The target is a DUF3788 family protein from Rhodospirillales.

Target sequence: MALFSSADDKNESAAAPVDPAWVRSAKGHFNRLIYLEPDEIGLSGQGGVYVIWHKGVRPQWLYAGSTGDLGRTLVQALDNEDIYSYEPRGGLWCTWSFIRPEYRDGAVLYLRRLLKTVIPPHPGDEIDENKVQPVPVLPPG

Starting antibody Fv, numbered sequentially along each chain: VH: QVQLKESGPGILQPSQTLSLTCSFSGFDEEDFGEGYSWIRQPSGKGLEWLAHIDVDDEEDYNPSLKSRLKISKDTSNNQVFLKITSVDTADTATYYCVQEGLDYWGQGTSVTVSS VL: DIVLTQSPGSLAVSLGQRATISCRASESLKHGKHNFLHWYQQKPGQPPKLLIYRASHRASGIPDRFSGSGSRTDFTLTINPVEADDVATYYCQQSRRIQITFGAGTKLEIK

This is the structural model for those sequences.
């Protein structure tokens, strides 16, 4: 299953999740949402799948979604009070993958089920489970 | 109840290494922050940030002092450390340990570098 | 580094009057809708105490006579009315970058 290129359409393992190559900082860590500078790292206008979580003693996966503009979407997540309320609980952290548009809904559906994200889909971000097949991807981590 | 307590040598001589320890306790496990900073204040003057260490052990330093500073932590003993090498009288200050993300400051430990 | 310039360096205000303290940042402190500028009160012999976080939110237990305002590069702490317990030095601090910085402080005295 080719998440990034049509040349990789062949299934490498029919049952195994595909590694979506979740983005990390140059030091190998995931990014803290409050420090993210989308324009400086070329995220504006880039589409993909993203995941937000909080750290601390009892970390939780908060949200998984897809977008045509990762930069705008990740900055706007700071303005969502349900998400931002977790910042004092070990900070908000994020990652993304430049998954092709045709696989985004399937990847998000799979991730929402696998991670049991605690914040329900935003209005307009719901996925019709009757029409979308899950696309197995490895979680961040 | 969250508490941070600094300890250090009190008095030392120029050219020595200043070693500071911060012990922390009383955090609610769900609210326990992931980062710690050292901040100093010379008597009657302003506040100067020195260093920070985060949950992933990533270290950040005040650029003007970076060559003399080392921050580290021992999470199993709830301690954070700061070393300042080659001290001189300009390093005389009160040193504070601070929990990043929450408003928890230690009471500070006074350090005097005397010739 | 982000430089924070406070003004005035000191002020004396009569009890019951308004005190206004300014903090100007060398770069915008805004990210999303939040401004990462904080205000602290420090009394002699004590560590700083958080008053206002993210420009305008009062910390727990802080009375409503303390208020913060401003955005991007220009911020104001207002104390109204000033009470005797407010004699202290006030600092602004930014956390827009991980390398945090402080203003030089403003000493408040009662006339």
């Amino acid at each position: 299953m080719a998440l990034f290129s049509s040349a990789d359409d062949k299934n490498e393992s029919a049952a195994a999740p595909v590694d979506p190559a979740w983005v990390r900082s140059a030091k190998g860590h995931f990014n803290r949402l409050i420090y993210l500078e989308p324009d400086e790292i070329g995220l504006s206008g880039q589409g993909g799948v993203y995941v937000i979580w909080h750290k601390g003693v009892r970390p939780q996966w908060l949200y998984a979604g897809s977008t045509g503009d990762l930069g705008r979407t990740l900055v706007q997540a700071l303005d969502n009070e349900d998400i931002y309320s977790y910042e004092p609980r070990g900070g908000l952290w994020c990652t993304w993958s430049f998954i092709r548009p045709e696989y985004r809904d399937g990847a998000v559906l799979y991730l929402r089920r696998l991670l049991k994200t605690v914040i329900p889909p935003h209005p307009g971000d719901e996925i019709d489970e009757n029409k979308v097949q899950p696309v197995p991807v490895l979680p961040p981590g | 109840q969250v508490q941070l307590k600094e300890s250090g040598p009190g008095i030392l001589q120029p050219s020595q290494t200043l070693s500071l320890t911060c012990s922390f306790s009383g955090f609610d496990e769900e609210d326990f922050g992931e980062g710690y900073s050292w901040i100093r204040q010379p008597s009657g003057k302003g506040l100067e940030w020195l260093a920070h260490i985060d949950v992933d052990d990533e270290e950040d330093y005040n650029p003007s002092l970076k060559s003399r500073l080392k921050i580290s932590k021992d999470t199993s003993n709830n301690q954070v450390f700061l070393k300042i090498t080659s001290v001189d009288t300009a390093d005389t200050a009160t040193y504070y340990c601070v929990q990043e993300g929450l408003d928890y400051w230690g009471q500070g430990t006074s350090v005097t570098v005397s010739s | 580094d982000i430089v924070l310039t406070q003004s005035p360096g000191s002020l004396a205000v009569s009890l019951g009057q308004r005190a206004t303290i300014s903090c100007r940042a060398s770069e915008s402190l805004k990210h999303g809708k939040h401004n990462f500028l904080h205000w602290y009160q420090q009394k002699p012999g004590q560590p700083p105490k958080l008053l206002i976080y993210r420009a305008s939110h009062r910390a727990s237990g802080i009375p409503d006579r303390f208020s913060g305002s401003g955005s991007r590069t220009d911020f104001t702490l207002t104390i109204n009315p000033v009470e005797a317990d407010d004699v202290a030095t006030y600092y602004c601090q930014q956390s827009r970058r991980i390398q945090i910085t402080f203003g030089a402080g403003t000493k408040l005295e009662i006339k």

Every structure and effect on binding described here is predicted by computation rather than measured.

## Design 1

VH Leu102Tyr replaces a CDR-H3 leucine that has no consistent contact with the target. The design scores above the starting antibody and becomes the current lead. The tyrosine makes no lasting contact either, and VH Glu29 loses its packing against target Val57, so the contacts do not explain the gain.

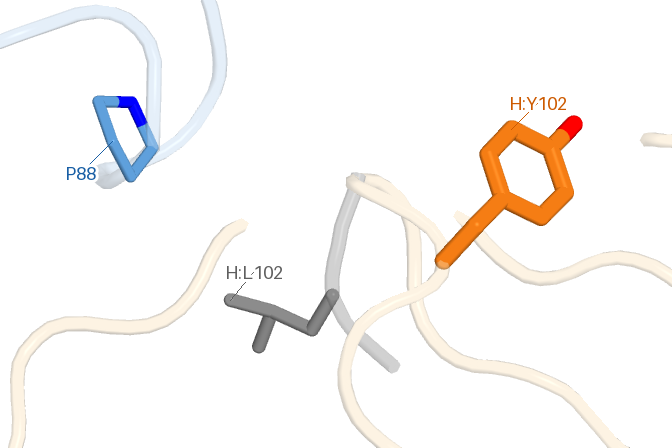
VH Leu102Tyr with target Pro88, showing the old side chain in gray, the new one in orange and the target in blue. Throughout, dashed lines are the polar contacts of just the one model drawn; the text goes by what most predictions agree on, which may be fewer bonds.

## Design 2

VL Gly32Leu + Phe36Asn changes two CDR-L1 residues: the glycine grazes target Val75 and Asp79, and the phenylalanine rests against target Ile34. Predicted affinity is far lower than the current lead's. No reliable binding mode emerges; crowding at the glycine site or loss of aromatic packing could be responsible.

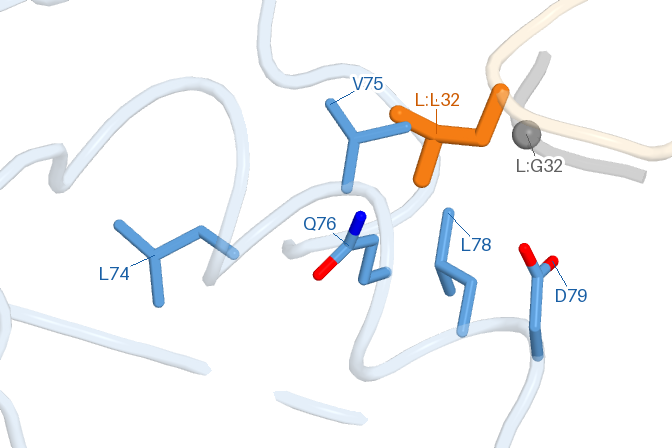
VL Gly32Leu, overlaid on the earlier pose, with target Val75, Leu78 and Asp79.

## Design 3

In VH Val55Glu + VL Arg97Leu, the original CDR-H2 valine lies against target Lys55 and Trp93, while the CDR-L3 arginine forms a salt bridge with target Glu37. The pair scores far below the current lead and cannot be placed confidently. Putting charge into a packed site and removing an ion pair are both plausible costs.

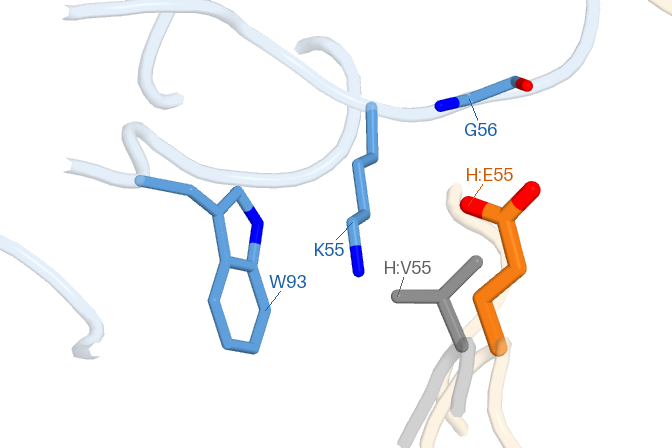
VH Val55Glu, overlaid on the earlier pose, with target Lys55 and Trp93.

## Design 4

VH Asp56Asn + VL Arg96Met alters residues in CDR-H2 and CDR-L3 that form salt bridges with target Lys55 and Glu37, respectively. This is predicted to destabilize the complex greatly. The pose is uncertain; neutralizing both charges may be the cause, though their contributions cannot be separated.

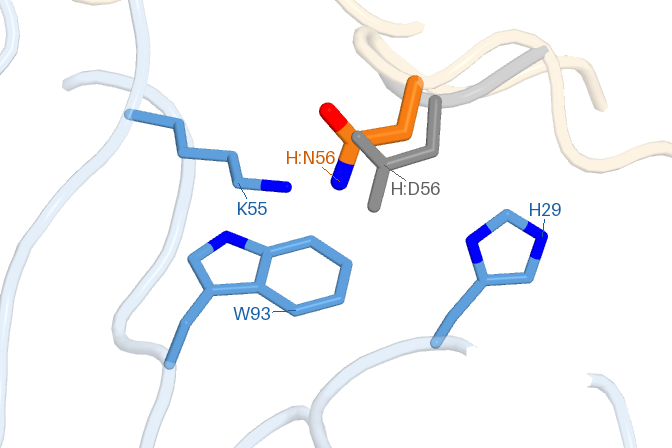
VH Asp56Asn, overlaid on the earlier pose, with target His29, Lys55 and Trp93.

## Design 5

Next is VH Glu100Asp + VL Lys33Gln. The CDR-H3 glutamate pairs with target Arg32, and the CDR-L1 lysine meets target Asp79 through packing and a hydrogen bond from its own backbone. Predicted affinity is much lower, with no dependable pose. Aspartate may be too short for the arginine, and glutamine gives up positive charge beside an acidic residue.

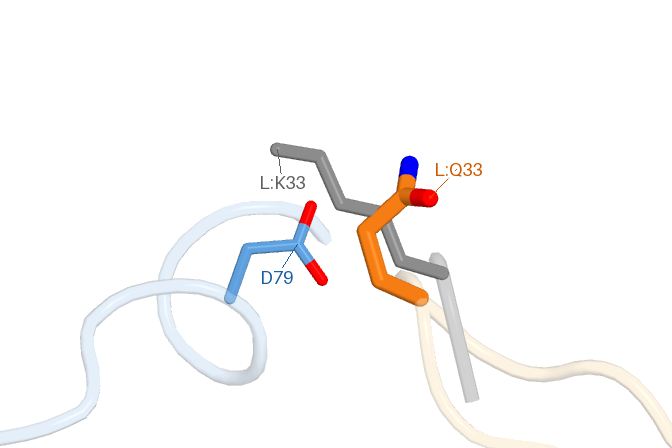
VL Lys33Gln with target Asp79.

## Design 6

VH Glu100Asp + VL Arg96Lys keeps the charges of two residues that bridge to target Arg32 and Glu37, respectively. It scores far below the current lead, and its geometry is unresolved. Reach and shape therefore seem to matter beyond charge at one or both sites.

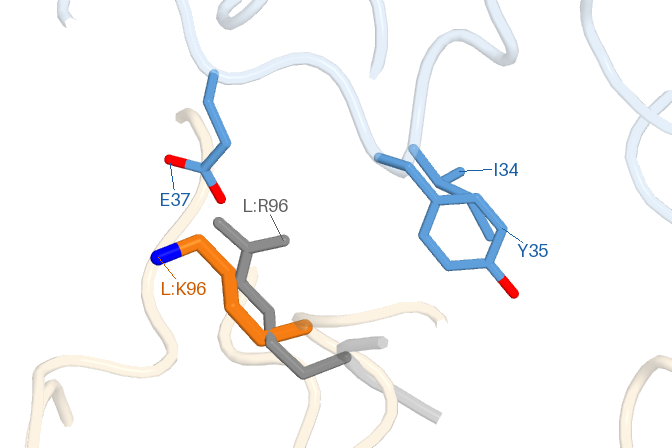
VL Arg96Lys with target Ile34, Tyr35 and Glu37.

## Design 7

VH Gly33Arg + VL His31Asn changes CDR-H1 and CDR-L1. The glycine skims target Pro88, Arg89 and Gly90; the histidine sits against target Ile34, Val75 and Leu78 and hydrogen-bonds to the backbone of target Leu36. Predicted affinity is higher, and both substitutions join the current lead.

VH Arg33 packs against target Pro88 and hydrogen-bonds to its backbone. VL Asn31 bonds to the target backbone at both Ile34 and Leu36 while still touching Leu78, although VH Glu58 loses its packing on target Lys27. Arginine's reach and asparagine's compact amide both suit exposed backbone, so either could account for the gain.

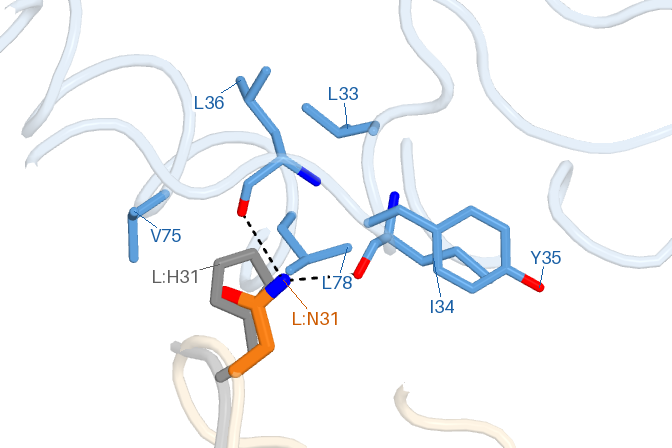
VL His31Asn with target Ile34, Leu36, Val75 and Leu78.

## Design 8

VL Gly32Ser adds a small side chain where glycine lightly touches target Val75, Leu78 and Asp79. The substitution is predicted to destabilize the complex severely, leaving no trustworthy pose. Together with the earlier leucine, it suggests that the site lacks room or needs a backbone conformation that favors glycine.

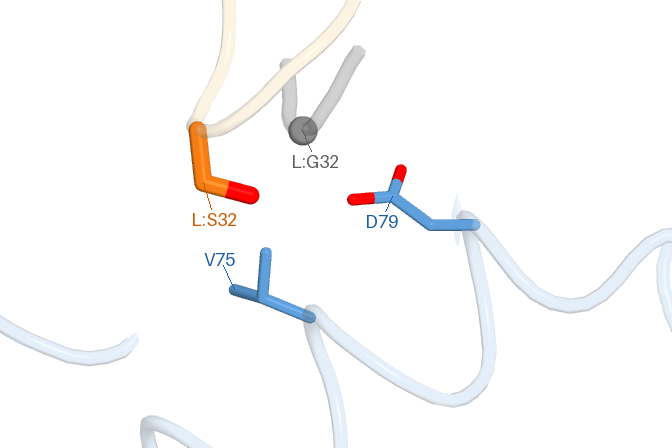
VL Gly32Ser, overlaid on the earlier pose, with target Val75 and Asp79.

## Design 9

VH Glu29Asp + VL Phe36Leu replaces a CDR-H1 glutamate that brushes target Val57 and Arg58, and the ring that covers target Ile34. The result scores far below the current lead.

The aspartate only grazes target Arg58, and the leucine leaves target Ile34 for a marginal contact with Tyr84. At target Lys27, VH Glu58 regains packing but VH Asp60 loses a salt bridge. Losing the ring is a plausible cause, consistent with Design 2, though neither design isolates it.

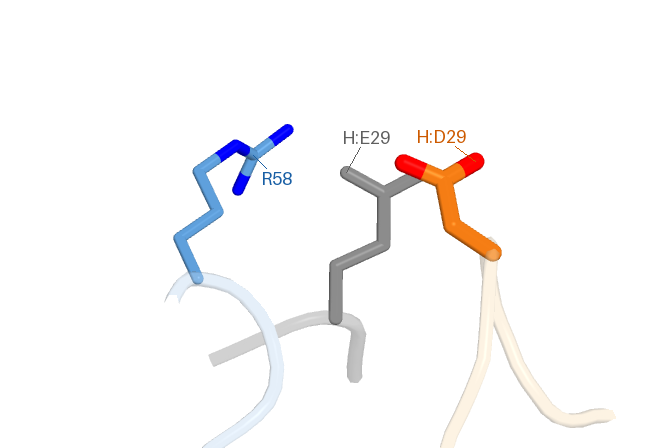
VH Glu29Asp with target Arg58, the old binder overlaid on the new pose.

## Design 10

In VH Glu58Asp + VL Asn31Glu, the original CDR-H2 glutamate pairs with target Lys27 and hydrogen-bonds to target His29, while the asparagine holds the target backbone at Ile34 and Leu36. Predicted affinity is far lower, and no clear pose forms. The shorter acid may miss its partners, and glutamate cannot replace asparagine as a hydrogen-bond donor.

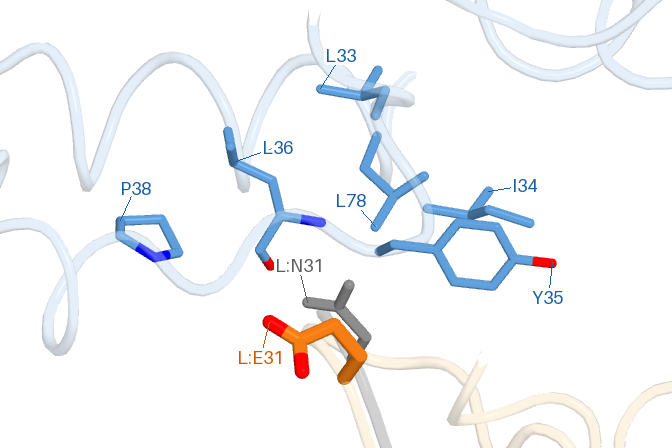
VL Asn31Glu, overlaid on the earlier pose, with target Ile34, Leu36 and Leu78.

## Design 11

VH Phe32Ile + VL Ser95Asn exchanges a CDR-H1 ring lying on target Val57 and a CDR-L3 serine just touching target Tyr35. It scores below the current lead. Both contacts persist, but VH Asp60 loses its bridge to target Lys27 and VH Glu100 approaches the like-charged target Glu87, so the cost may be indirect.

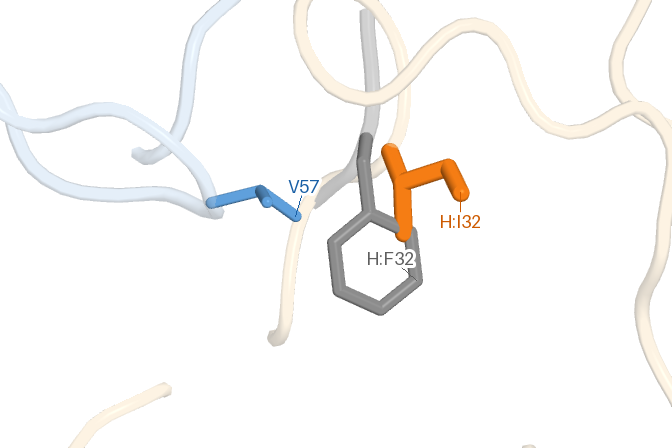
VH Phe32Ile with target Val57.

## Design 12

VH Asp56Gln replaces the aspartate that packs and pairs with target Lys55. Predicted affinity is essentially unchanged, and the current lead keeps its aspartate. Glutamine instead settles against target His29 and Trp93, while VH Glu58 gains packing on target Lys27, which may offset the lost salt bridge.

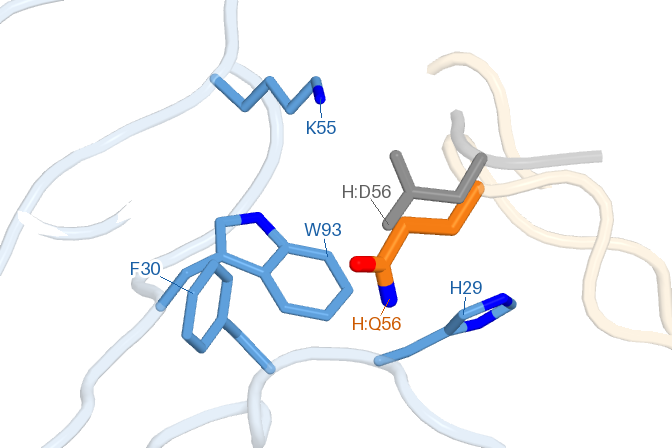
VH Asp56Gln with target His29, Lys55 and Trp93.

## Design 13

VH Glu100Gln turns the salt-bridge partner of target Arg32 into an amide. The design scores below the current lead. Glutamine makes only glancing contact with target Arg32, Gly90 and Gly91. Since length is preserved, the missing charge is the likely reason.

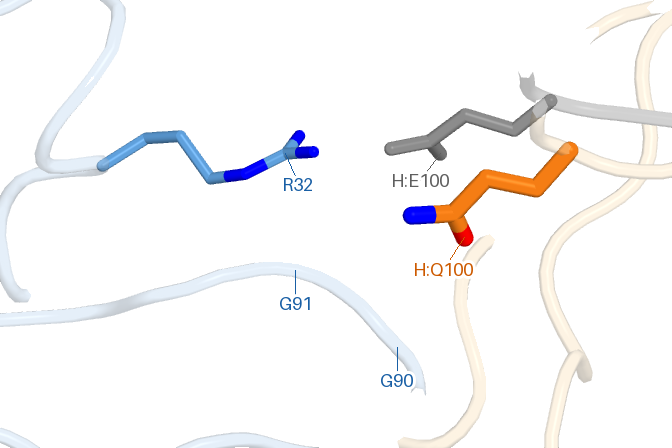
VH Glu100Gln with target Arg32, Gly90 and Gly91.

## Design 14

VH Glu29Leu + Arg33Ala changes the glutamate bordering target Val57 and Arg58 and the arginine bonded to target Pro88. The pair is predicted to destabilize the complex. Leucine finds no consistent partner and alanine merely skims target Gly90. The lost proline contacts may explain this, though the acid could matter too.

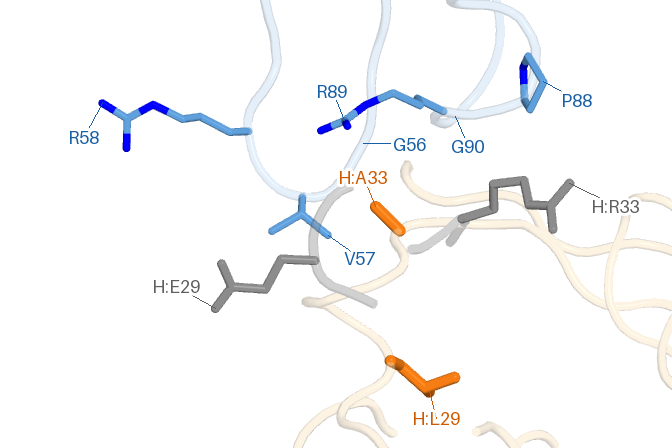
VH Glu29Leu + Arg33Ala with target Val57, Arg58, Pro88 and Gly90.

## Design 15

VH Glu29Ile + VL Lys33Arg changes that same glutamate and a lysine that now packs and hydrogen-bonds with target Asp79 and bridges to target Glu81. Predicted affinity is much lower.

Isoleucine just reaches target Arg58. Arginine packs and pairs with target Asp79, but the backbone hydrogen bonds and the bridge to target Glu81 disappear. The new ion pair apparently cannot make up for the losses across the two sites.

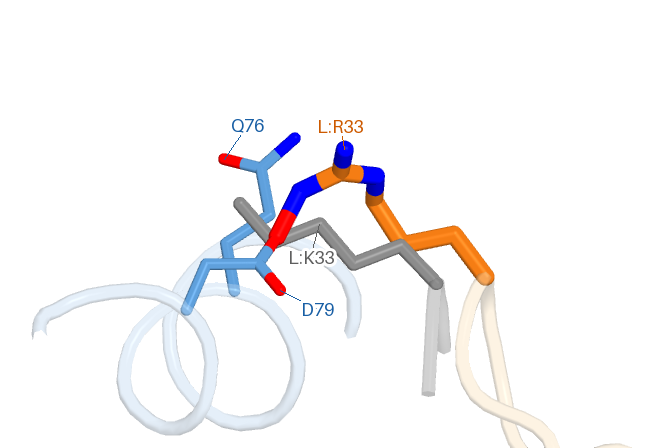
VL Lys33Arg with target Gln76 and Asp79, the old binder overlaid on the new pose.

## Design 16

VL Ser95Thr + Arg96His alters CDR-L3 neighbors. The serine grazes target Tyr35, and the arginine now only brushes the target from Ile34 to Glu37. This scores far below the current lead, with no convincing pose. Such light contacts explain little, though a change in loop shape or charge is possible.

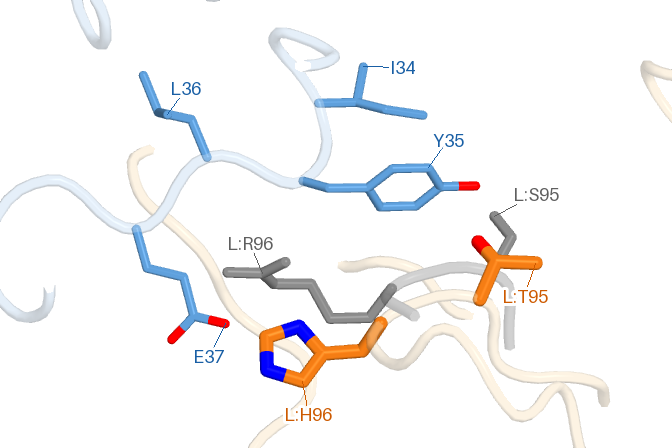
VL Ser95Thr + Arg96His, overlaid on the earlier pose, with target Ile34 through Glu37.

## Design 17

VH Glu34Asn + Gly35Ala replaces two CDR-H1 residues that have no sustained target contact. It is predicted to stabilize the complex and becomes the current lead.

Neither new residue engages the target. Elsewhere, VH Glu29 packs against target Val57 again, and VH Glu100 comes near target Glu87 despite their like charges. The pair may help by adjusting the conformation of CDR-H1.

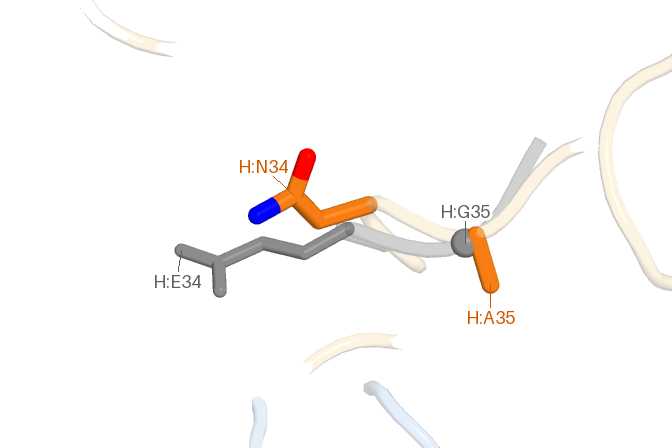
VH Glu34Asn + Gly35Ala, with no target residue close enough to draw.

## The final design

Design 17 is the best overall and scores far above the start. It carries VH Gly33Arg + Glu34Asn + Gly35Ala + Leu102Tyr and VL His31Asn, and its interface is predicted with confidence.

Final sequence: VH: QVQLKESGPGILQPSQTLSLTCSFSGFDEEDFRNAYSWIRQPSGKGLEWLAHIDVDDEEDYNPSLKSRLKISKDTSNNQVFLKITSVDTADTATYYCVQEGYDYWGQGTSVTVSS VL: DIVLTQSPGSLAVSLGQRATISCRASESLKNGKHNFLHWYQQKPGQPPKLLIYRASHRASGIPDRFSGSGSRTDFTLTINPVEADDVATYYCQQSRRIQITFGAGTKLEIK

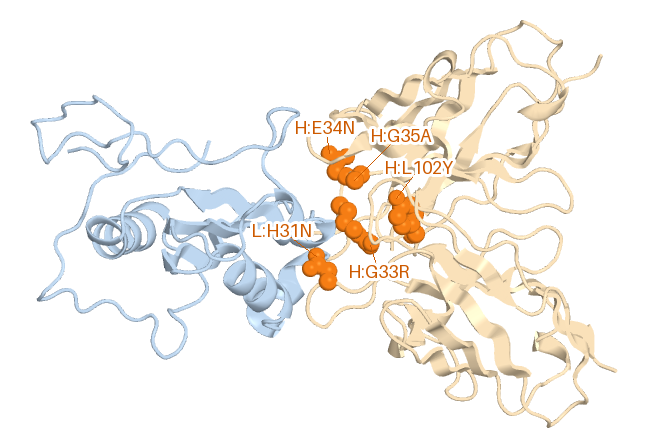
The final complex, with the target in pale blue, the binder in pale orange and side chains that differ from the start as orange spheres.

## What this target wants

In VL, the predictions favor a closely fitted CDR-L1: a small amide at 31 for the target backbone at Ile34 and Leu36, glycine at 32, and lysine at 33 for target Asp79 and Glu81. VL His34 and Phe36 lay their rings over target Leu78, Tyr84 and Ile34. In CDR-L3, VL Arg97 supplies positive charge for target Glu37, and VL Ile98 gives target Tyr35 a hydrophobic partner.

In VH, they favor acids facing the target's basic residues: Glu29, Glu30, Asp56, Glu58 and Glu100 pair with target Arg58, Arg89, Lys55, Lys27 and Arg32, respectively, though VH 56 also accepts glutamine. Nonpolar VH Phe32 and Val55 cover target Val57 and Trp93, and VH Arg33 reaches target Pro88. VH Tyr102 and the VH Asn34 and Ala35 pair are favored without steady target contact.

The clearest things to avoid, by these predictions, are a side chain at VL 32 and loss of charge at VH 100. Paired substitutions also caution, less directly, against removing the VL Phe36 ring, shortening the VH glutamates, or treating lysine and arginine as interchangeable.